# Fitting an antibody to a phage gp6-like head-tail connector protein

An arginine in a loop, flanked by helices and a nearby tryptophan, marks this site on the phage gp6-like head-tail connector protein from Bacillaceae. The binder is an antibody Fv, with its heavy chain (HC) and light chain (LC) each numbered sequentially.

Target sequence: MLEKLKNYLRVTWDDENEDLDQILKRGKDYLNEIAGVELDFEKDSLAIQLLLDFGRYVYNNSFELFEANFESQLLRLSLREGLKEHAENE

Starting design: VH: QVQLQESGAEVMKPGASVKISCKATGYSSDDDLAEWVKQRPGHGLEWIGEILLEYGITYYNEKFKGKATFTADTSSNTAYMQLSSLTSEDSAVYYCARIYKAEEYWGQGTTLTVSS VL: DIELTQSPATLSVTPGDSVSLSCRASQSINNKLHWYQQKSHESPRLLIKYASKLESGIPSRFSGSGSGTDFTLSINSVETEDFGMYFCQQIFLLPLTFGGGTKLEIK

The predicted pose of the binder on its target:
């Protein structure tokens, strides 16, 4: 995910790699909490999209705008996982 | 060596649809981002949106929702933009830019003329 | 959407002059501003990332400065190949937006 985020941000330098890794860890924890499960950030397109955009907005010191701008996608993520939980219990 | 080739110039009638291609050579489409930009004389540059080719994930500028649709063919390393319900306002040069290993590469531009 | 206002609209100079081009953002965008050059009948060319980071292959006579809302592209000793359009772009928020451009032309 680090190299995918660096490409998304157009960052060619390596001296921010540790900071970007911490942003990714924070983003995974945040999205897993929204979903109520551990997401697959290698294969789940919605999770990957939200993680990369979380990374952009946090890198830009704009996390509060991330939640506002991606509200519908975050809701879709939460509803999708809730529907999977319902189907598994039936 | 990375090279981008957009499809050739198009002349279209109002109400038609057109599909513009952006083929990249010299790299694979893993971790590849394509961006689309519109340029009209006197209007500068307008960002239409982007697609992450590997995942098919798209983001559209709200001004172009319903007008532009992005797709990709990762096997041919080609990004596509379809413009629908063409009007004279869609007459412009359309650029694709590809971002690979955090470097930007630009296509040569596709001139679209919409006339009645 | 974040508006970028470039000034002046046109700047007429002779080769050898030093110039500054301005880009102002409608809100703070930190250093998340790119500068592009576009010559007639060519695609845009990225000059500077993140307000001040000069792209590989770009002559050192180009430099960028600023943060927040006010940004400057400087060209020290303009050469004949430098005439054309210059655009700023913010990459702070989606949708990405460009300024209206500054035309650098020969006097």
């Amino acid at each position: 995910m680090l190299e995918k985020l660096k490409n998304y941000l157009r960052v060619t330098w390596d001296d921010e790699n540790e900071d970007l890794d911490q942003i990714l860890k924070r983003g995974k924890d945040y999205l897993n909490e929204i979903a109520g499960v551990e997401l697959d950030f290698e294969k789940d397109s919605l999770a990957i999209q939200l993680l990369l955009d979380f990374g952009r907005y946090v890198y830009n010191n704009s996390f509060e705008l991330f939640e506002a701008n991606f509200e519908s996608q975050l809701l879709r993520l939460s509803l999708r996982e809730g529907l999977k939980e319902h189907a598994e219990n039936e | 060596q990375v090279q981008l080739q957009e499809s050739g110039a198009e002349v279209m009638k109002p109400g038609a649809s057109v599909k513009i291609s952006c083929k990249a050579t010299g790299y694979s489409s893993d971790d590849d981002l394509a961006e689309w930009v519109k340029q009209r004389p006197g209007h500068g540059l307008e960002w239409i949106g982007e697609i992450l080719l590997e995942y098919g994930i798209t983001y559209y500028n709200e001004k172009f929702k319903g007008k532009a649709t992005f797709t990709a063919d990762t096997s041919s390393n080609t990004a596509y933009m379809q413009l629908s319900s063409l009007t004279s306002e869609d007459s412009a040069v359309y650029y694709c830019a590809r971002i690979y290993k955090a470097e930007e590469y630009w296509g040569q531009g596709t001139t679209l003329t919409v006339s009645s | 959407d974040i508006e970028l206002t470039q000034s002046p609209a046109t700047l007429s100079v002779t080769p050898g002059d030093s110039v500054s081009l301005s880009c102002r953002a409608s809100q703070s965008i930190n250093n998340k501003l790119h500068w592009y050059q576009q010559k007639s009948h060519e695609s845009p060319r990225l000059l500077i990332k993140y307000a001040s980071k000069l792209e590989s292959g770009i002559p050192s006579r180009f430099s960028g400065s600023g943060s927040g809302t006010d940004f400057t592209l400087s060209i020290n000793s303009v050469e004949t190949e430098d005439f054309g359009m210059y655009f700023c772009q913010q990459i702070f928020l989606l949708p990405l937006t460009f300024g209206g451009g500054t035309k650098l032309e020969i006097k």

All structures and shifts in binding here are computed predictions, not measurements.

## The HC loops and CDR-L3

What happens when HC D32R, HC Y100D, HC A102L and LC L94M are made together? Predicted binding is far weaker. In the starting design, HC A102 fits against target R10, V11 and T12, LC L94 meets target R56 and Y57, and HC D32 and Y100 only graze target N7. The mutant cannot be placed reliably, so crowding by the larger leucine is just one possible cause.

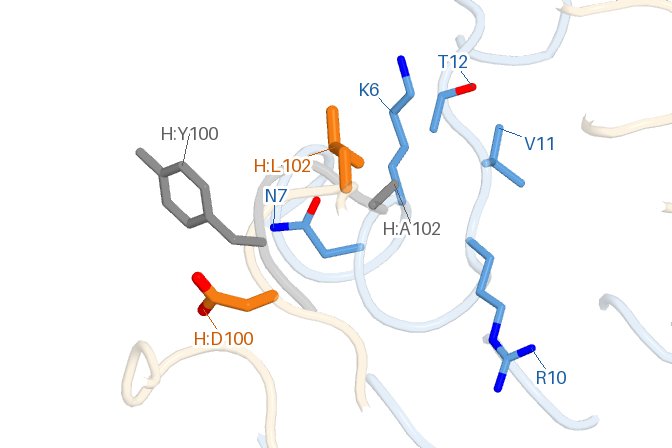
HC A102L and Y100D beside target K6, N7 and R10 to T12, with old side chains gray, new ones orange and the target blue. The close-ups each come from a single predicted structure, whose polar contacts are dashed; the text goes by what most predictions agree on, which may be fewer bonds.

How does the pair HC Y55Q and I99D fare? It is expected to reduce affinity sharply. HC Y55 ordinarily lies against target K4 and I48, and HC I99 against target N7 and R10. No dependable pose emerges, but both changes trade nonpolar surface for polar groups, which may cost packing.

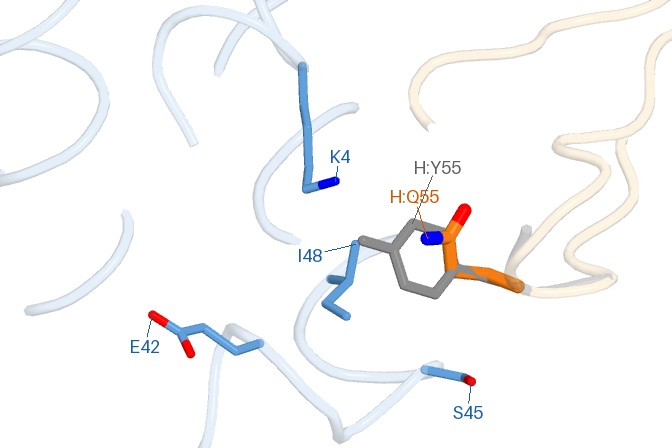
HC Y55Q, overlaid on the earlier design's pose, with target K4, E42, S45 and I48.

What about HC Y55M alone, in CDR-H2? Predicted binding is about the same. Methionine gives up the hydrogen bond to target K4, but keeps contact with target I48 and reaches K43. A flexible nonpolar side chain seems able to stand in for the ring, though the change is not kept.

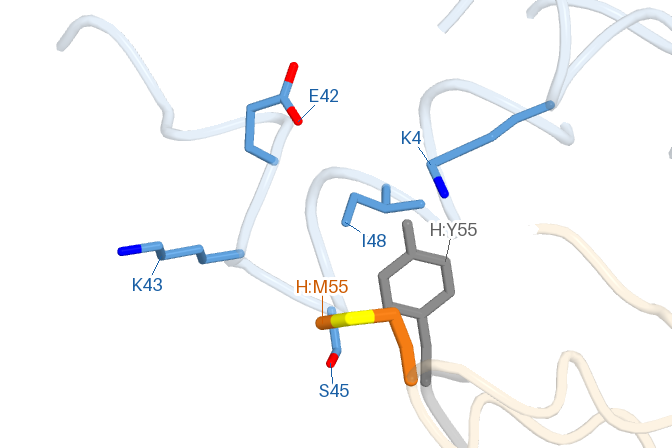
HC Y55M near target K4, E42, K43, S45 and I48.

Where do HC D31P, HC A102G, LC L93F and LC L94Y lead? They are predicted to diminish binding. Proline loses the salt bridge to target K4 and the backbone hydrogen bond to N7, while glycine lacks alanine's packing against target R10 to T12. Both LC positions let go of target Y57. Any of these losses could contribute.

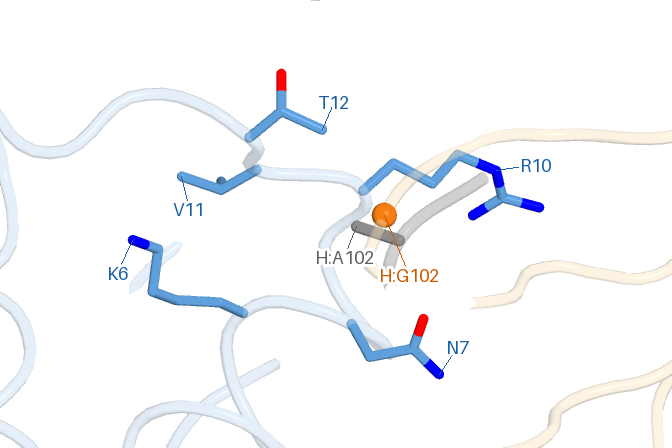
HC A102G with target K6, N7, R10, V11 and T12.

Does pairing HC Y100H with LC F92I help or hurt? It is expected to hurt. The histidine gains a backbone hydrogen bond to target N7, while the isoleucine stays against target N60 but loses its backbone bond there. Swapping side chains can evidently alter main-chain bonds, though neither change can be singled out.

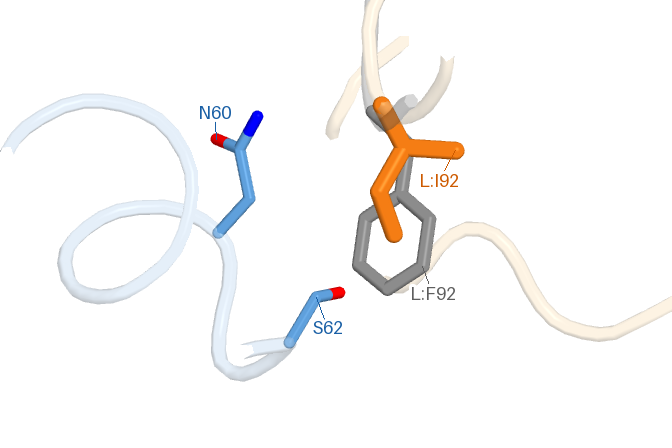
LC F92I beside target N60 and S62.

What does HC D31N do in CDR-H1? Expected affinity hardly moves. The salt bridge to target K4 goes, but asparagine still rests on K4, keeps the backbone bond to target N7 and adds a hydrogen bond to the backbone of target E3. The charge appears dispensable, and the starting sequence remains the best design so far.

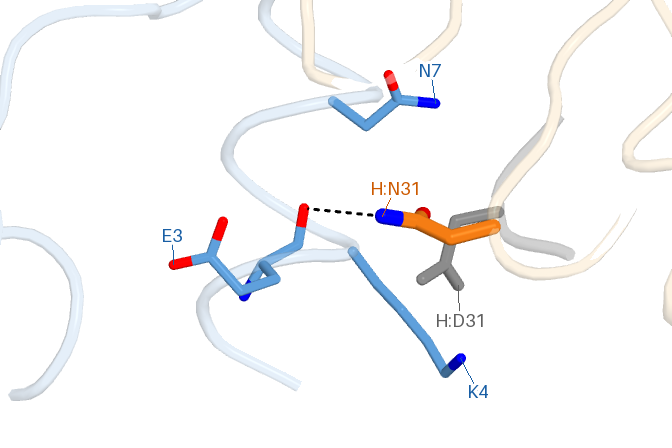
HC D31N with target E3, K4 and N7.

## Around the target's R10 loop

What comes of combining HC I57T, HC Y100R, LC Y50E and LC L93F? The set is predicted to diminish binding greatly. Beforehand, HC I57 covers target S45, I48 and Q49, LC Y50 lies against target W13 and Y59, and LC L93 meets target Y57 and L65. With no trustworthy structure for the mutant, the cause stays open.

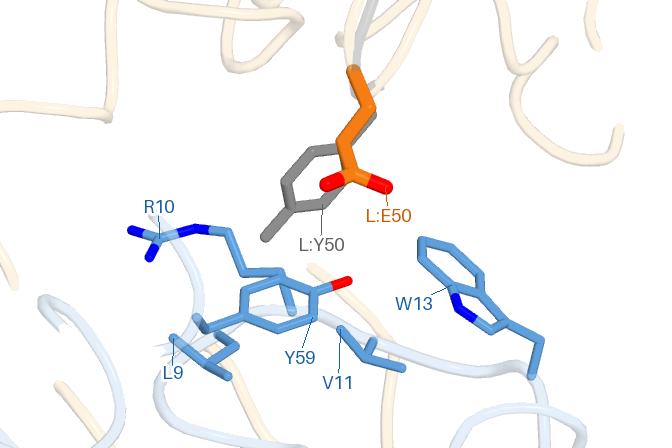
LC Y50E, overlaid on the earlier design's pose, with target L9, R10, V11, W13 and Y59.

And HC Y59L with LC K32W, K49T and F92S? Predicted binding is weaker. The tryptophan spreads across target L9, R56, Y59 and N60, and the serine hydrogen-bonds to N60. However, HC position 59 loosens its hold on target F70, and LC framework position 49 loses its bond to the backbone of target R10. The added contacts apparently fail to cover the losses.

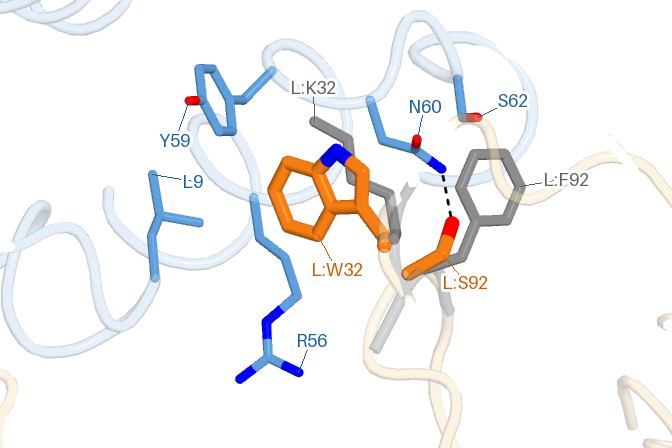
LC K32W and F92S among target L9, R56, Y59, N60 and S62.

How does CDR-H3 respond to HC I99K alone? This is expected to hurt badly. The isoleucine packs against target N7 and R10, whereas the lysine mutant has no reliable pose. Repulsion from R10 is conceivable, but the earlier pair containing aspartate fares as poorly, so a need for uncharged packing fits both mutants better.

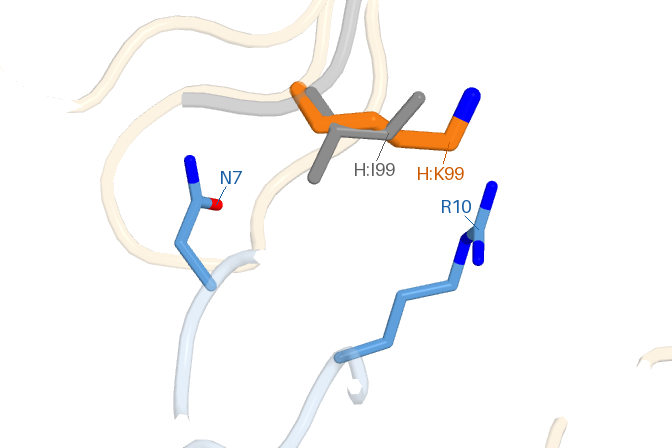
HC I99K beside target N7 and R10.

What follows from HC Y100G with LC L94V? Predicted binding is much weaker. HC Y100 has only a glancing contact with target N7, while LC L94 leans on target R56 and bonds through its backbone to Y57. The mutant's placement is uncertain. Glycine may loosen CDR-H3, or the shorter valine may fit poorly.

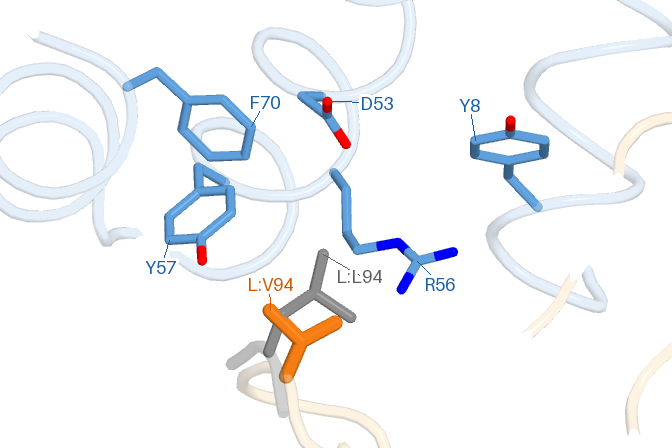
LC L94V with target Y8, D53, R56, Y57 and F70.

What does LC Y50E do by itself in CDR-L2? Predicted binding is essentially unchanged, and the change is set aside. Glutamate still touches target W13, though it loses tyrosine's contact with target Y59 and its bond to the L9 backbone. LC K32 gains a hydrogen bond to target Y59, perhaps compensating. This change alone therefore does not explain the earlier mutant that contains it.

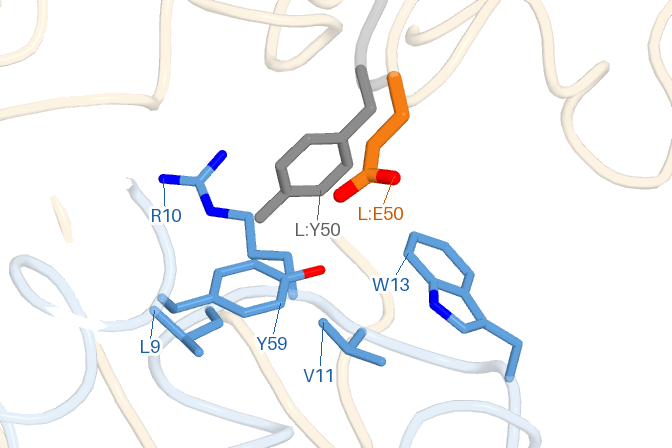
LC Y50E near target L9, R10, V11, W13 and Y59.

## The target's N7, Y8, W13 and N60

What do HC L33I and LC K53R do together? They are predicted to boost binding greatly, and this mutant becomes the best design so far. In CDR-H1, isoleucine settles against target N7 and Y8, which leucine only skims, while the arginine keeps lysine's contact with target W13. Nearby, HC Y59 gains packing and a hydrogen bond with target Y8, and target R10 switches its salt bridge from HC E104 to HC E50. Isoleucine branches closer to the backbone and may encourage this rearrangement, but the two changes share the result.

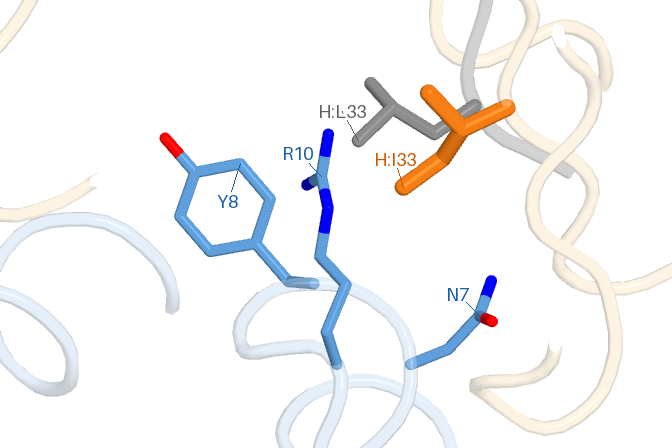
HC L33I with target N7, Y8 and R10.

On that background, what is the effect of LC N30L in CDR-L1? It is expected to enhance affinity and is carried forward. A hydrogen bond to the backbone of target N60 gives way to packing against that residue, and LC K32 gains its own bond to N60. Leucine may help by sheltering this neighbouring polar contact from water.

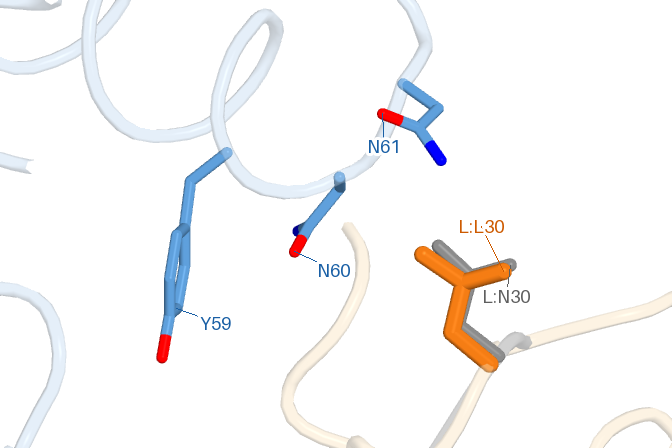
LC N30L beside target Y59, N60 and N61.

What if HC D31N, HC L52I, LC K32R and LC L94Q are added? Predicted binding is stronger, and all four join the best design so far. LC L94, by now only brushing the target, becomes a glutamine that hydrogen-bonds to target Y8. LC R32 keeps the bond to target N60 and adds one to the backbone of target Y59. HC N31 trades its salt bridge for bonds to target N7 and the E3 backbone, while HC position 52 stays marginal. The new hydrogen bonds plausibly help, although no single change can claim the gain.

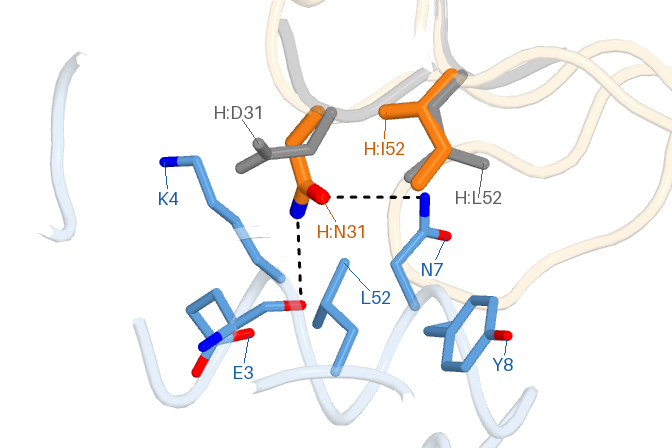
HC D31N and L52I with target E3, K4, N7, Y8 and L52.

What happens when HC I33L restores the original leucine? Expected affinity stays about level, so isoleucine is retained. The packing against target N7 and Y8 fades, and HC N31 loses a hydrogen bond to N7. In this background those contacts seem optional, which cautions against crediting isoleucine alone for the earlier jump.

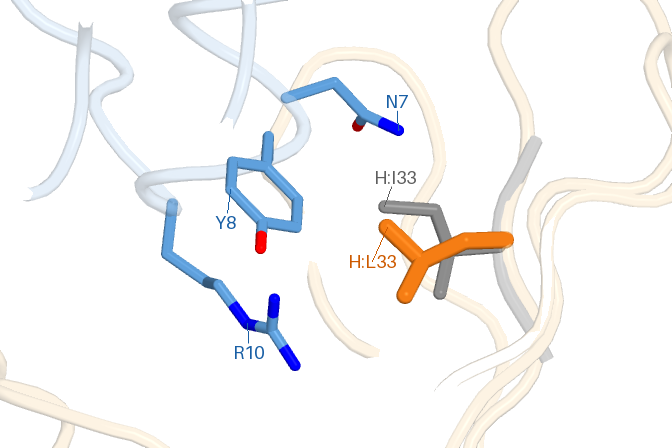
HC I33L beside target N7, Y8 and R10.

How about LC R53N in CDR-L2? It makes little difference to predicted binding, and arginine stays. The shorter asparagine scarcely reaches target W13, while HC E104 regains its salt bridge to target R10. Either the effects offset each other or this W13 contact contributes little.

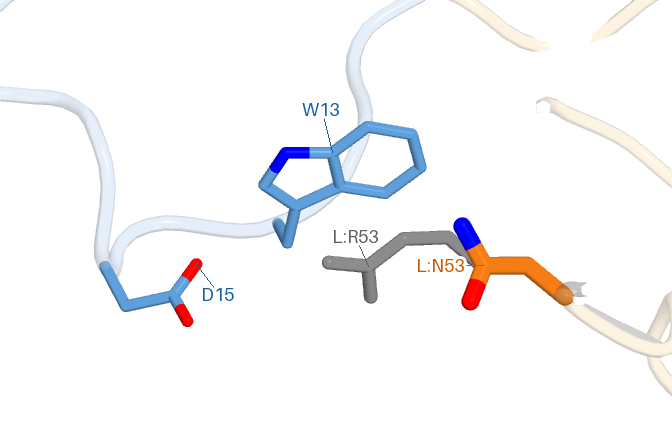
LC R53N near target W13 and D15.

## The whole interface

The best design overall carries HC D31N, L33I and L52I with LC N30L, K32R, K53R and L94Q. Its modelled interface is confident, and its predicted binding is far stronger than at the start.

Final design: VH: QVQLQESGAEVMKPGASVKISCKATGYSSDNDIAEWVKQRPGHGLEWIGEIILEYGITYYNEKFKGKATFTADTSSNTAYMQLSSLTSEDSAVYYCARIYKAEEYWGQGTTLTVSS VL: DIELTQSPATLSVTPGDSVSLSCRASQSILNRLHWYQQKSHESPRLLIKYASRLESGIPSRFSGSGSGTDFTLSINSVETEDFGMYFCQQIFLQPLTFGGGTKLEIK

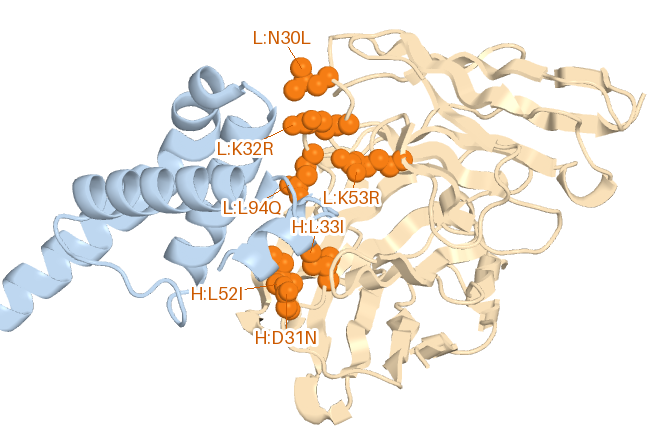
The final complex, with the target pale blue, the binder pale orange and side chains that differ from the start as orange spheres.

The predictions favor surrounding target R10 with acidic side chains at HC 35 and 50, nonpolar isoleucine at HC 99 and a small alanine at HC 102, while the CDR-H3 backbone holds target N7. Target Y8 is served by hydrogen-bonding partners, HC Y59 and LC Q94. Around target N60, the preferred arrangement combines packing from LC L30 and F92 with a long hydrogen-bond donor, LC R32. Nonpolar surface at HC 55 and 57 covers target I48.

HC 31, 33 and 55 and LC 50 and 53 each tolerate the single substitution tried there. The clearest thing to avoid is lysine at HC 99, and probably any charge in that position. Replacing HC Y100 or A102 also looks risky for predicted binding, although that evidence comes only from mutants with several changes.